# Side-chain swaps in a minibinder against an archaeal eL8/eL30-family protein

A site that mixes charged side chains, exposed backbone and a small nonpolar patch poses a difficult chemical problem: a binder must cover the patch while replacing the hydrogen bonds that nearby polar groups made with water. The target here, an archaeal ribosomal protein eL8/eL30/eS12/Gadd45 domain-containing protein, presented such a site, with a lysine-rich helix beside a loop bearing proline and tyrosine rings.

Target sequence: MDYNWELGRLKETGKFVLGEKTTKKLVKKGEVKAVLFANEPHLKSEFDQTKSPKFTVPLNSLQLGNLFGKPYPVSMIGVIDSGVSQFRENE

Starting sequence of the 93-residue minibinder: SVDLNNPKEVIPMIKNIVAFVSKKLGLSPSDTEALSHLAFENLDEILSDVKKGKSEKELIKKLVKIGKEDDISPKIVRLFIKIIYKRIKKELN

A model of the two together, with the target as the first chain:
């Protein structure tokens, strides 16, 4: 998967939330199609415990935030609608 | 000095305040990220409220409610608002 390309497609055509706490709330409600994780060592345990479809992107949290036009780190993205991106149940 | 109308100057100011709060309170990466999110998503409203004369206490009360929705401790939000309120007041004068 070309993660920079697919993240761009998610950003342009998808529906999502940014941030660990917001994403976790939607996961508990069963409202996410996938969870994206930044490449951060401290997220390993959370990644392993996540049962939703999940991906680790090859970006740290600051890089991931910047890709989505945010000046703050983003460790986790809750995908509500993948749009034309490949971030969905098919792994 | 920071031009509060220039995002290029305000963003570093907010980042520095978040970093200070994170270090002072020993925040986890998760809590630091949540504070960053709170700060930047509400920045325009915080600036507007202070310029309109909202008190520090009123602003703390407002943002503590918002932070609670994202499981951010009131202690974290109070310290952040105390610092940013004082800094905004200084830059307006």
């Amino acid at each position: 998967m070309d993660y920079n390309w697919e993240l761009g497609r998610l950003k342009e055509t998808g529906k999502f939330v940014l941030g660990e706490k917001t994403t976790k709330k939607l996961v508990k409600k069963g409202e996410v199609k996938a969870v994206l994780f930044a490449n951060e060592p401290h997220l390993k345990s959370e990644f392993d415990q996540t049962k939703s479809p999940k991906f680790t992107v090859p970006l740290n949290s600051l890089q991931l935030g910047n890709l989505f036009g945010k000046p703050y780190p983003v460790s986790m993205i809750g995908v509500i609608d993948s749009g034309v991106s490949q971030f969905r149940e098919n792994e | 000095s920071v031009d509060l109308n220039n995002p290029k100057e305000v963003i570093p100011m907010i980042k520095n305040i978040v970093a200070f709060v994170s270090k002072k309170l020993g925040l986890s990466p998760s809590d630091t990220e949540a504070l960053s999110h709170l700060a930047f998503e509400n920045l325009d409203e915080i600036l507007s409220d202070v310029k309109k004369g909202k008190s520090e206490k009123e602003l703390i009360k407002k943002l503590v409610k918002i932070g609670k929705e994202d499981d951010i401790s009131p202690k974290i939000v109070r310290l952040f608002i105390k610092i940013i309120y004082k800094r905004i007041k200084k830059e307006l004068n």

Every structure and every effect on binding reported here was a computational prediction, not an experimental measurement. Each variant was made from the best design so far, the incumbent, and compared with it. Swaps always denote binder residues.

## Helix 2 and its flanking contacts

The first variant combined K15N, S30Y and H37M and scored below the starting design. In that design, binder Lys15 in helix 1 hydrogen-bonded to the backbone of target Pro71, while in helix 2 Ser30 bonded to target Glu20 and His37 lay against target Tyr72. The variant could not be placed reliably, so its contacts and the share of each swap remained unknown.

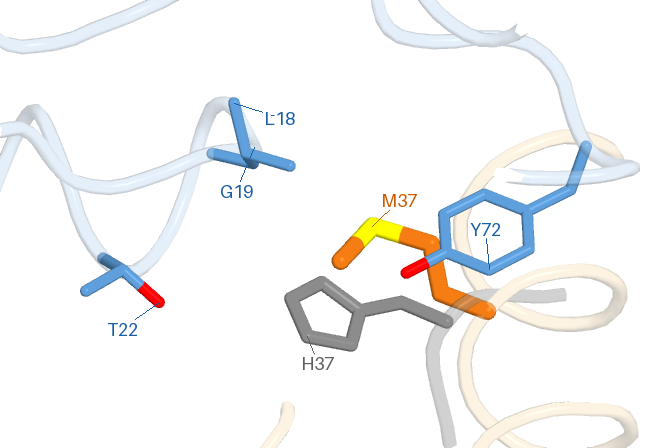
H37M near target Leu18, Gly19, Thr22 and Tyr72, with the old side chain gray, the new one orange and target residues blue. The close-ups each come from a single predicted structure, whose polar contacts are dashed; the text follows the consensus of the predictions, so the two can differ.

With E33G, F40V and D70Q, predicted affinity decreased sharply. Binder Glu33 in helix 2 had hydrogen-bonded to the backbone of target Glu20 and Ser75 and to the Ser75 side chain, while resting against target Pro73, Val74 and Ser75. Binder Phe40 had covered target Pro71 and Tyr72, and Asp70 in helix 3 had formed a salt bridge with target Lys25. No dependable pose emerged, but glycine could not have replaced the bonds of Glu33, a plausible contribution to the loss.

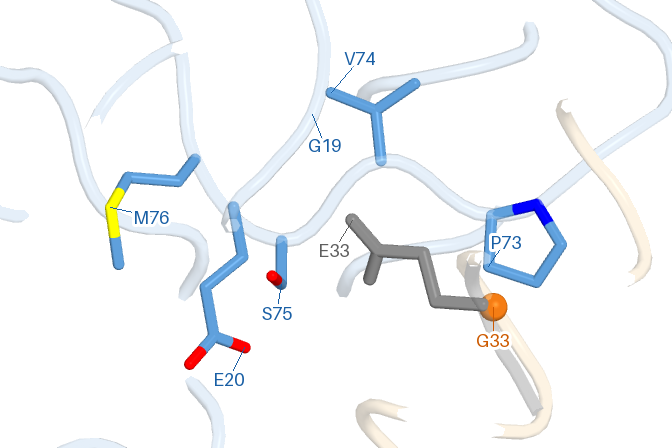
E33G overlaid on the incumbent's pose, near target Glu20, Pro73, Val74 and Ser75.

S30F, E41N and D71N were together strongly disfavored by the calculation. Binder Glu41 in helix 2 had made a salt bridge with target Lys70 and a hydrogen bond to target Tyr72, and the backbone of binder loop residue Asp71 had bonded to target Lys21. Removing acids beside these lysines may have weakened the attraction, and phenylalanine lacked the hydroxyl of binder Ser30, but the new arrangement was uncertain.

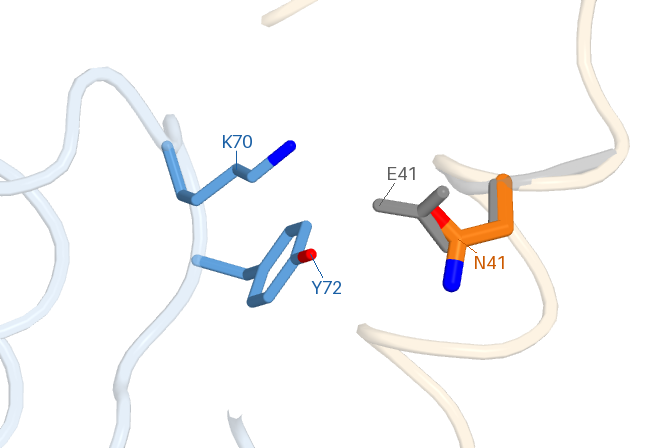
E41N superposed on the incumbent's pose, beside target Lys70 and Tyr72.

With E41Y and E69Y, the modelled interface deteriorated. Binder Glu69 in helix 3 had bonded to target Lys25 through its backbone, which tyrosine could in principle also do. The salt bridge from binder Glu41 required a charge, making that swap the likelier cause, though no reliable pose confirmed this.

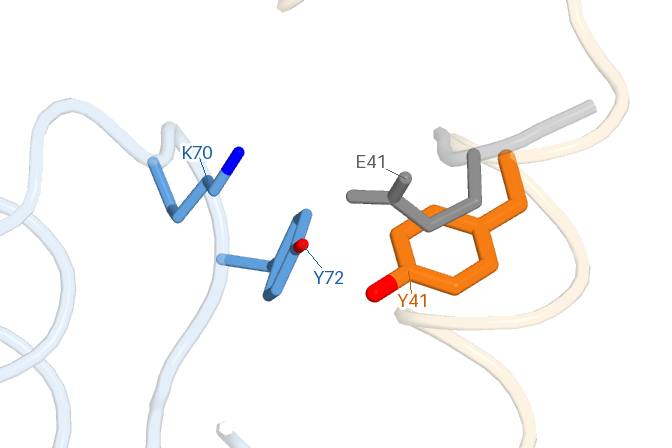
E41Y beside target Lys70 and Tyr72.

A variant carrying E33W, F40Q and E41P scored far below the incumbent. It put a bulky ring in place of the hydrogen-bonding binder Glu33, a polar amide where Phe40 had met the target's rings, and a proline within helix 2. Proline lacks the backbone NH that helical bonding needs, but any of these swaps could have explained the failure to find a convincing pose.

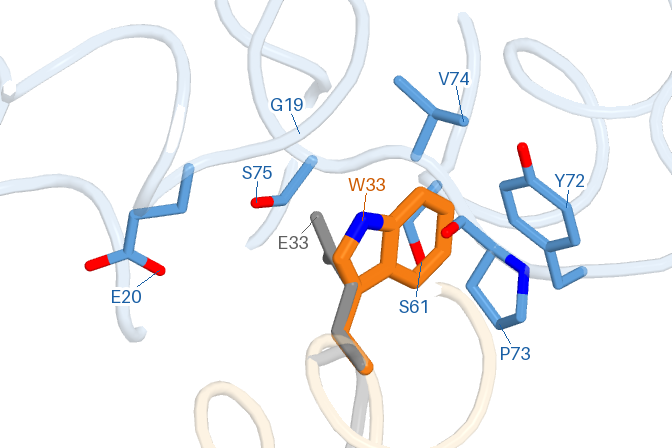
E33W laid onto the incumbent's pose, near target Glu20, Ser61, Tyr72 and Ser75.

Pairing F40N with E41F caused a large decrease in predicted affinity. Asparagine offered little nonpolar surface to target Pro71 and Tyr72, and phenylalanine could not reproduce the polar bonds of binder Glu41. The geometry was unresolved, but moving the aromatic ring one position along the helix apparently did not compensate.

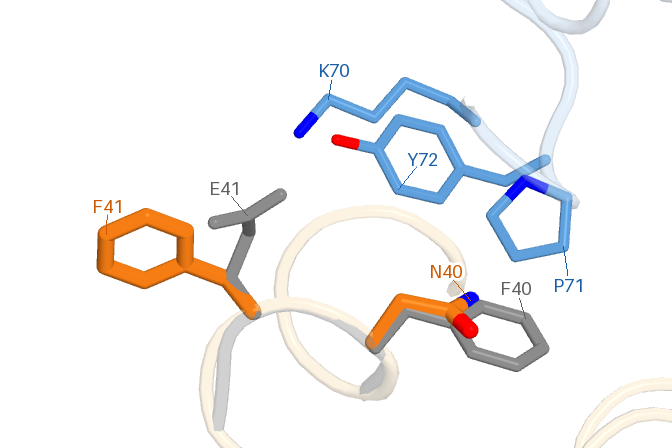
F40N and E41F overlaid on the incumbent's pose, with target Lys70, Pro71 and Tyr72.

Under E33Y, D70S and D71S, the modelled interface deteriorated severely. The binder lost the carboxylate that had bonded to target Glu20 and Ser75, along with acidic groups near target Lys21 and Lys25. Without a trustworthy pose, the effects of added bulk and lost charge could not be separated.

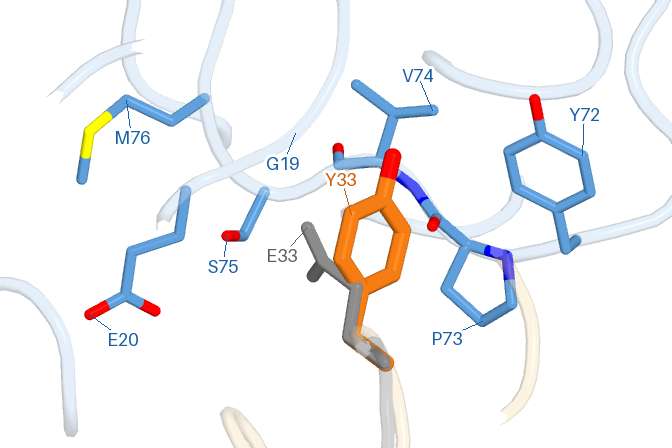
E33Y superposed on the incumbent's pose, near target Gly19, Glu20 and Tyr72 through Met76.

## The periphery and the backbone contacts

N5E and P12E left predicted affinity about the same, and the starting design remained the incumbent. Neither binder position, in a loop and in helix 1 respectively, touched the target consistently before or after. The hydrogen bond from binder Lys15 to target Pro71 disappeared without evident cost, suggesting that it contributed little.

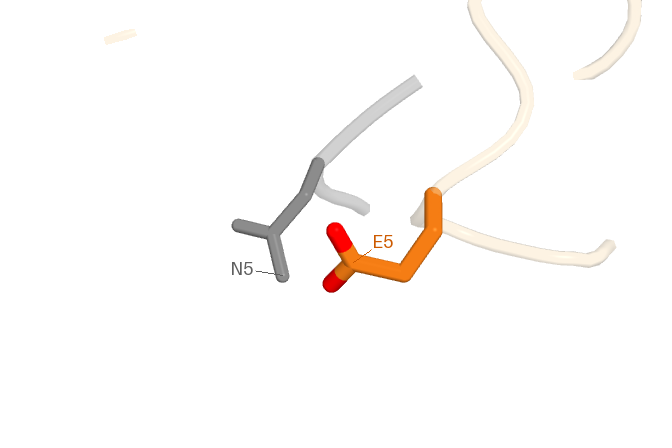
N5E, with no target residue close enough to be drawn.

The combination of K15Q, F40Y and E69R scored about level with the incumbent and was not carried forward. Binder Gln15 kept the bond to the backbone of target Pro71, Tyr40 still covered target Pro71 and Tyr72, and Arg69 retained the bond to target Lys25. That last contact used the binder's backbone, which probably explained why a charge reversal was tolerated.

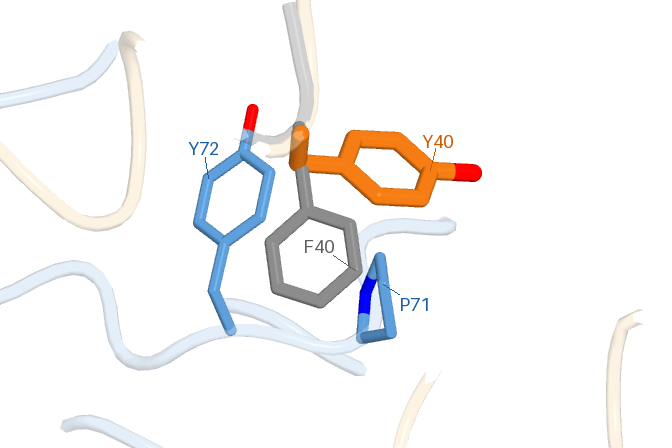
F40Y beside target Pro71 and Tyr72.

## Around target Glu20 and Lys21

D31E with E69Q was heavily disfavored by the calculation. Binder Asp31 in helix 2 had formed a salt bridge with target Lys21, and the variant had no well-defined pose. Because position 69 had accepted arginine, suspicion fell on D31E, whose extra methylene may have misplaced the charge. Neither swap was tested alone, however.

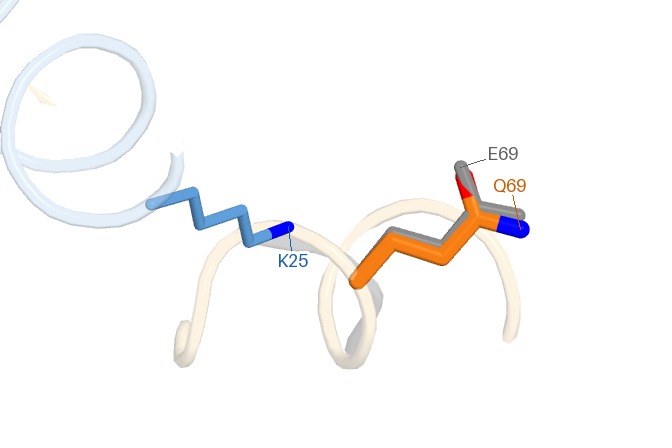
E69Q beside target Lys25.

After I11W, P29H and S30R, predicted affinity decreased steeply. Binder Ile11 in helix 1 had touched target Pro71, Pro29 at the start of helix 2 had rested on target His42, and Ser30 had bonded to target Glu20. Every replacement was larger, so crowding was possible, but the model was too uncertain to show it.

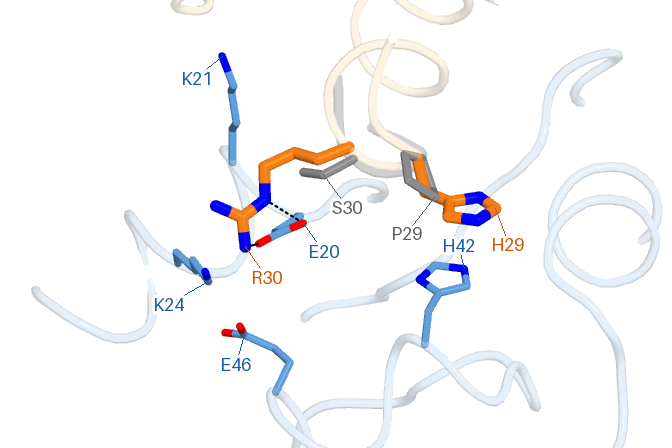
S30R and P29H among target Glu20, Lys21, Lys24, His42 and Glu46.

The variant with S30Y, E41Y and E69Q scored far below the incumbent. It again set a large ring where binder Ser30 had met target Glu20 and removed the acid facing target Lys70 and Tyr72. Its placement was unreliable, and since each swap had already appeared in a disfavored combination, none could be singled out.

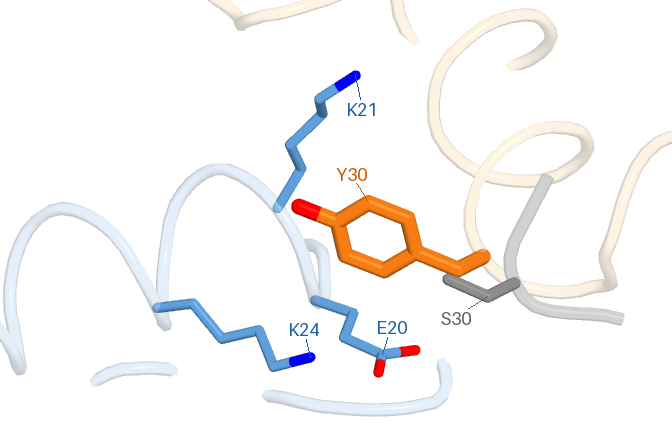
S30Y near target Glu20, Lys21 and Lys24.

Introducing D31R and E33Y made the modelled interface deteriorate greatly. Arginine put a positive charge where binder Asp31 had paired with target Lys21, and tyrosine replaced the carboxylate of binder Glu33. Repulsion and lost hydrogen bonds were reasonable explanations, although no new contacts could be assigned.

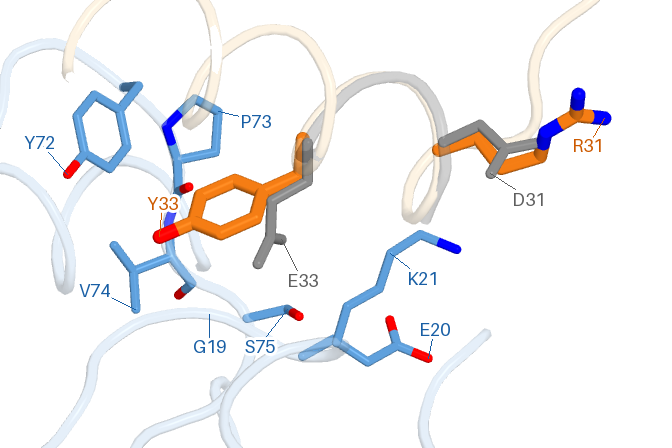
E33Y and D31R laid onto the incumbent's pose, near target Glu20, Lys21, Pro73 and Ser75.

K15V, E33S and D70W were also strongly disfavored by the calculation. Valine could not hydrogen-bond to target Pro71 through its side chain, nor could tryptophan form a salt bridge with target Lys25. Serine, though polar, was probably too short to span target Glu20 and Ser75. Like the earlier variants that replaced binder Glu33, this one yielded no credible pose.

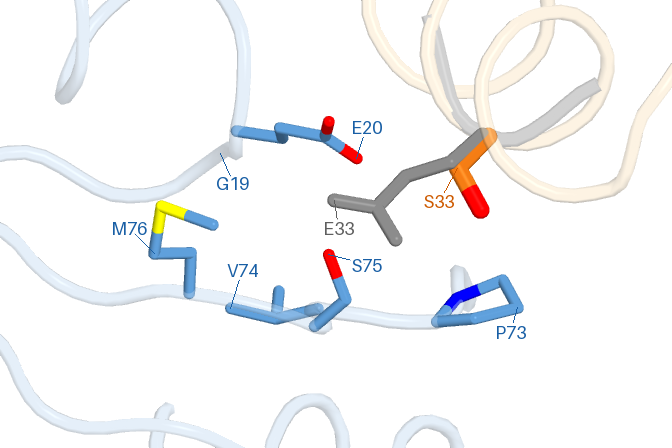
E33S overlaid on the incumbent's pose, near target Glu20, Pro73, Val74 and Ser75.

## Around target Tyr72 and Leu18

With F40V and E41D, predicted affinity increased, and the variant became the incumbent. Binder Val40 maintained contact with target Pro71 and Tyr72, so an aromatic ring was not required there. Binder Asp41 gave up the salt bridge to target Lys70 but kept the hydrogen bond to target Tyr72 and now also lay against that residue. Elsewhere, binder Asp70 gained a hydrogen bond to target Thr22.

The shorter side chains may have let helix 2 settle more closely, although their effects were not separated. F40V had earlier accompanied E33G and D70Q in a large loss, which now seemed more attributable to those partners.

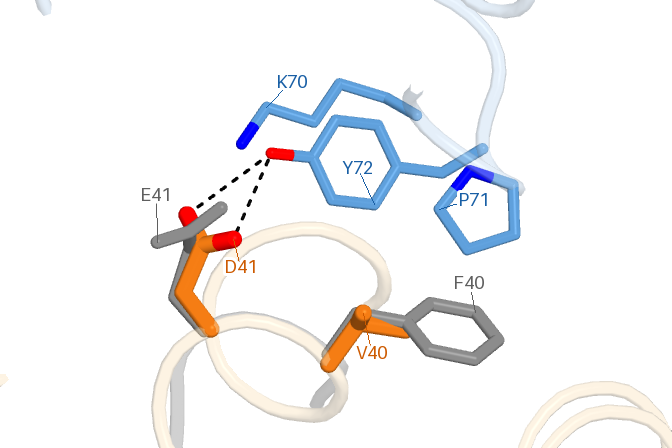
F40V and E41D beside target Lys70, Pro71 and Tyr72.

Adding P29Y, H37M and L43Q improved the modelled interface, and all three swaps were carried forward. Binder His37 had touched target Tyr72 and, in the incumbent, bonded to the backbone of target Pro73. Met37 lost that bond but reached target Leu18 and Gly19 as well as Tyr72. Binder Tyr29 preserved the contact with target His42, and position 43 in helix 2 made no steady contact with either side chain. Meanwhile, binder Ser30 lost its bond to target Glu20, and Glu33 lost its packing against target Val74 and Ser75.

Broader packing by the flexible, nonpolar methionine was a plausible source of the gain, but it was not isolated. The same swap had been part of a lower-scoring variant alongside K15N and S30Y.

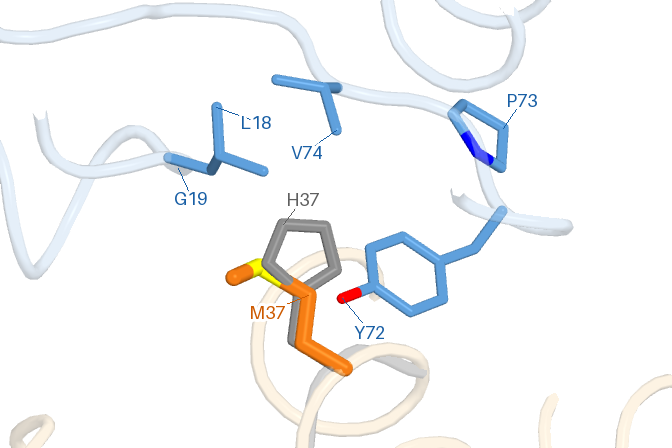
H37M among target Leu18, Gly19, Tyr72, Pro73 and Val74.

On this background, S30R and M37Q scored far below the incumbent and were discarded. Binder Ser30 had only grazed target Glu20 and Lys21. Arg30 pressed against target Glu20 and formed salt bridges with it and target Glu46, but also approached the positive charge of target Lys24. Binder Gln37 stayed on target Tyr72 while exchanging the packing against target Leu18 and Gly19 for a hydrogen bond to the Leu18 backbone. Binder Glu33 gained contact with target Pro73 but lost its bond to the backbone of target Glu20. The new polar contacts apparently did not repay some combination of repulsion, lost packing and the disturbance at Glu33.

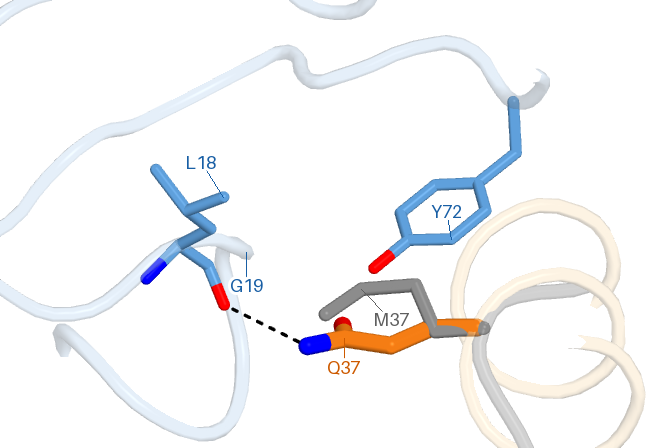
M37Q near target Leu18, Gly19 and Tyr72.

## The interface as a whole

The best design carried P29Y, H37M, F40V, E41D and L43Q. It scored far above the starting design, and its interface was predicted with confidence.

Final sequence: SVDLNNPKEVIPMIKNIVAFVSKKLGLSYSDTEALSMLAVDNQDEILSDVKKGKSEKELIKKLVKIGKEDDISPKIVRLFIKIIYKRIKKELN

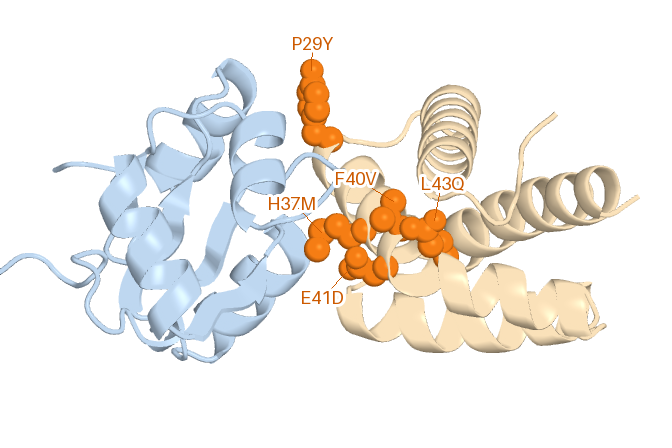
The final complex, with the target pale blue, the binder pale orange and side chains that differ from the start as orange spheres.

The predictions favored an interface carried by binder helix 2. Its polar anchors were glutamate at 33, bonded to target Ser75 and the backbone of Glu20, and aspartate at 31, paired with target Lys21 beside the small binder Ala34. Around target Tyr72, the preferred combination was a flexible nonpolar residue at 37, a compact hydrophobic one at 40 and a short acid at 41. At the edges, binder Ile11 covered target Pro71, and either proline or tyrosine at 29 met target His42. Binder positions 69 and 71 reached target lysines through their backbone, and positions 15 and 69 tolerated glutamine and arginine, respectively.

The calculation disfavored variants that replaced binder Glu33, lengthened the acid or reversed the charge at 31, placed a bulky residue at 30, put polar amides at 37 or 40, or removed the acids at 41, 70 or 71. Because every variant combined swaps, these preferences remained inferences. Together they pointed to closely fitted carboxylates beside modest nonpolar packing as the best route to higher predicted affinity.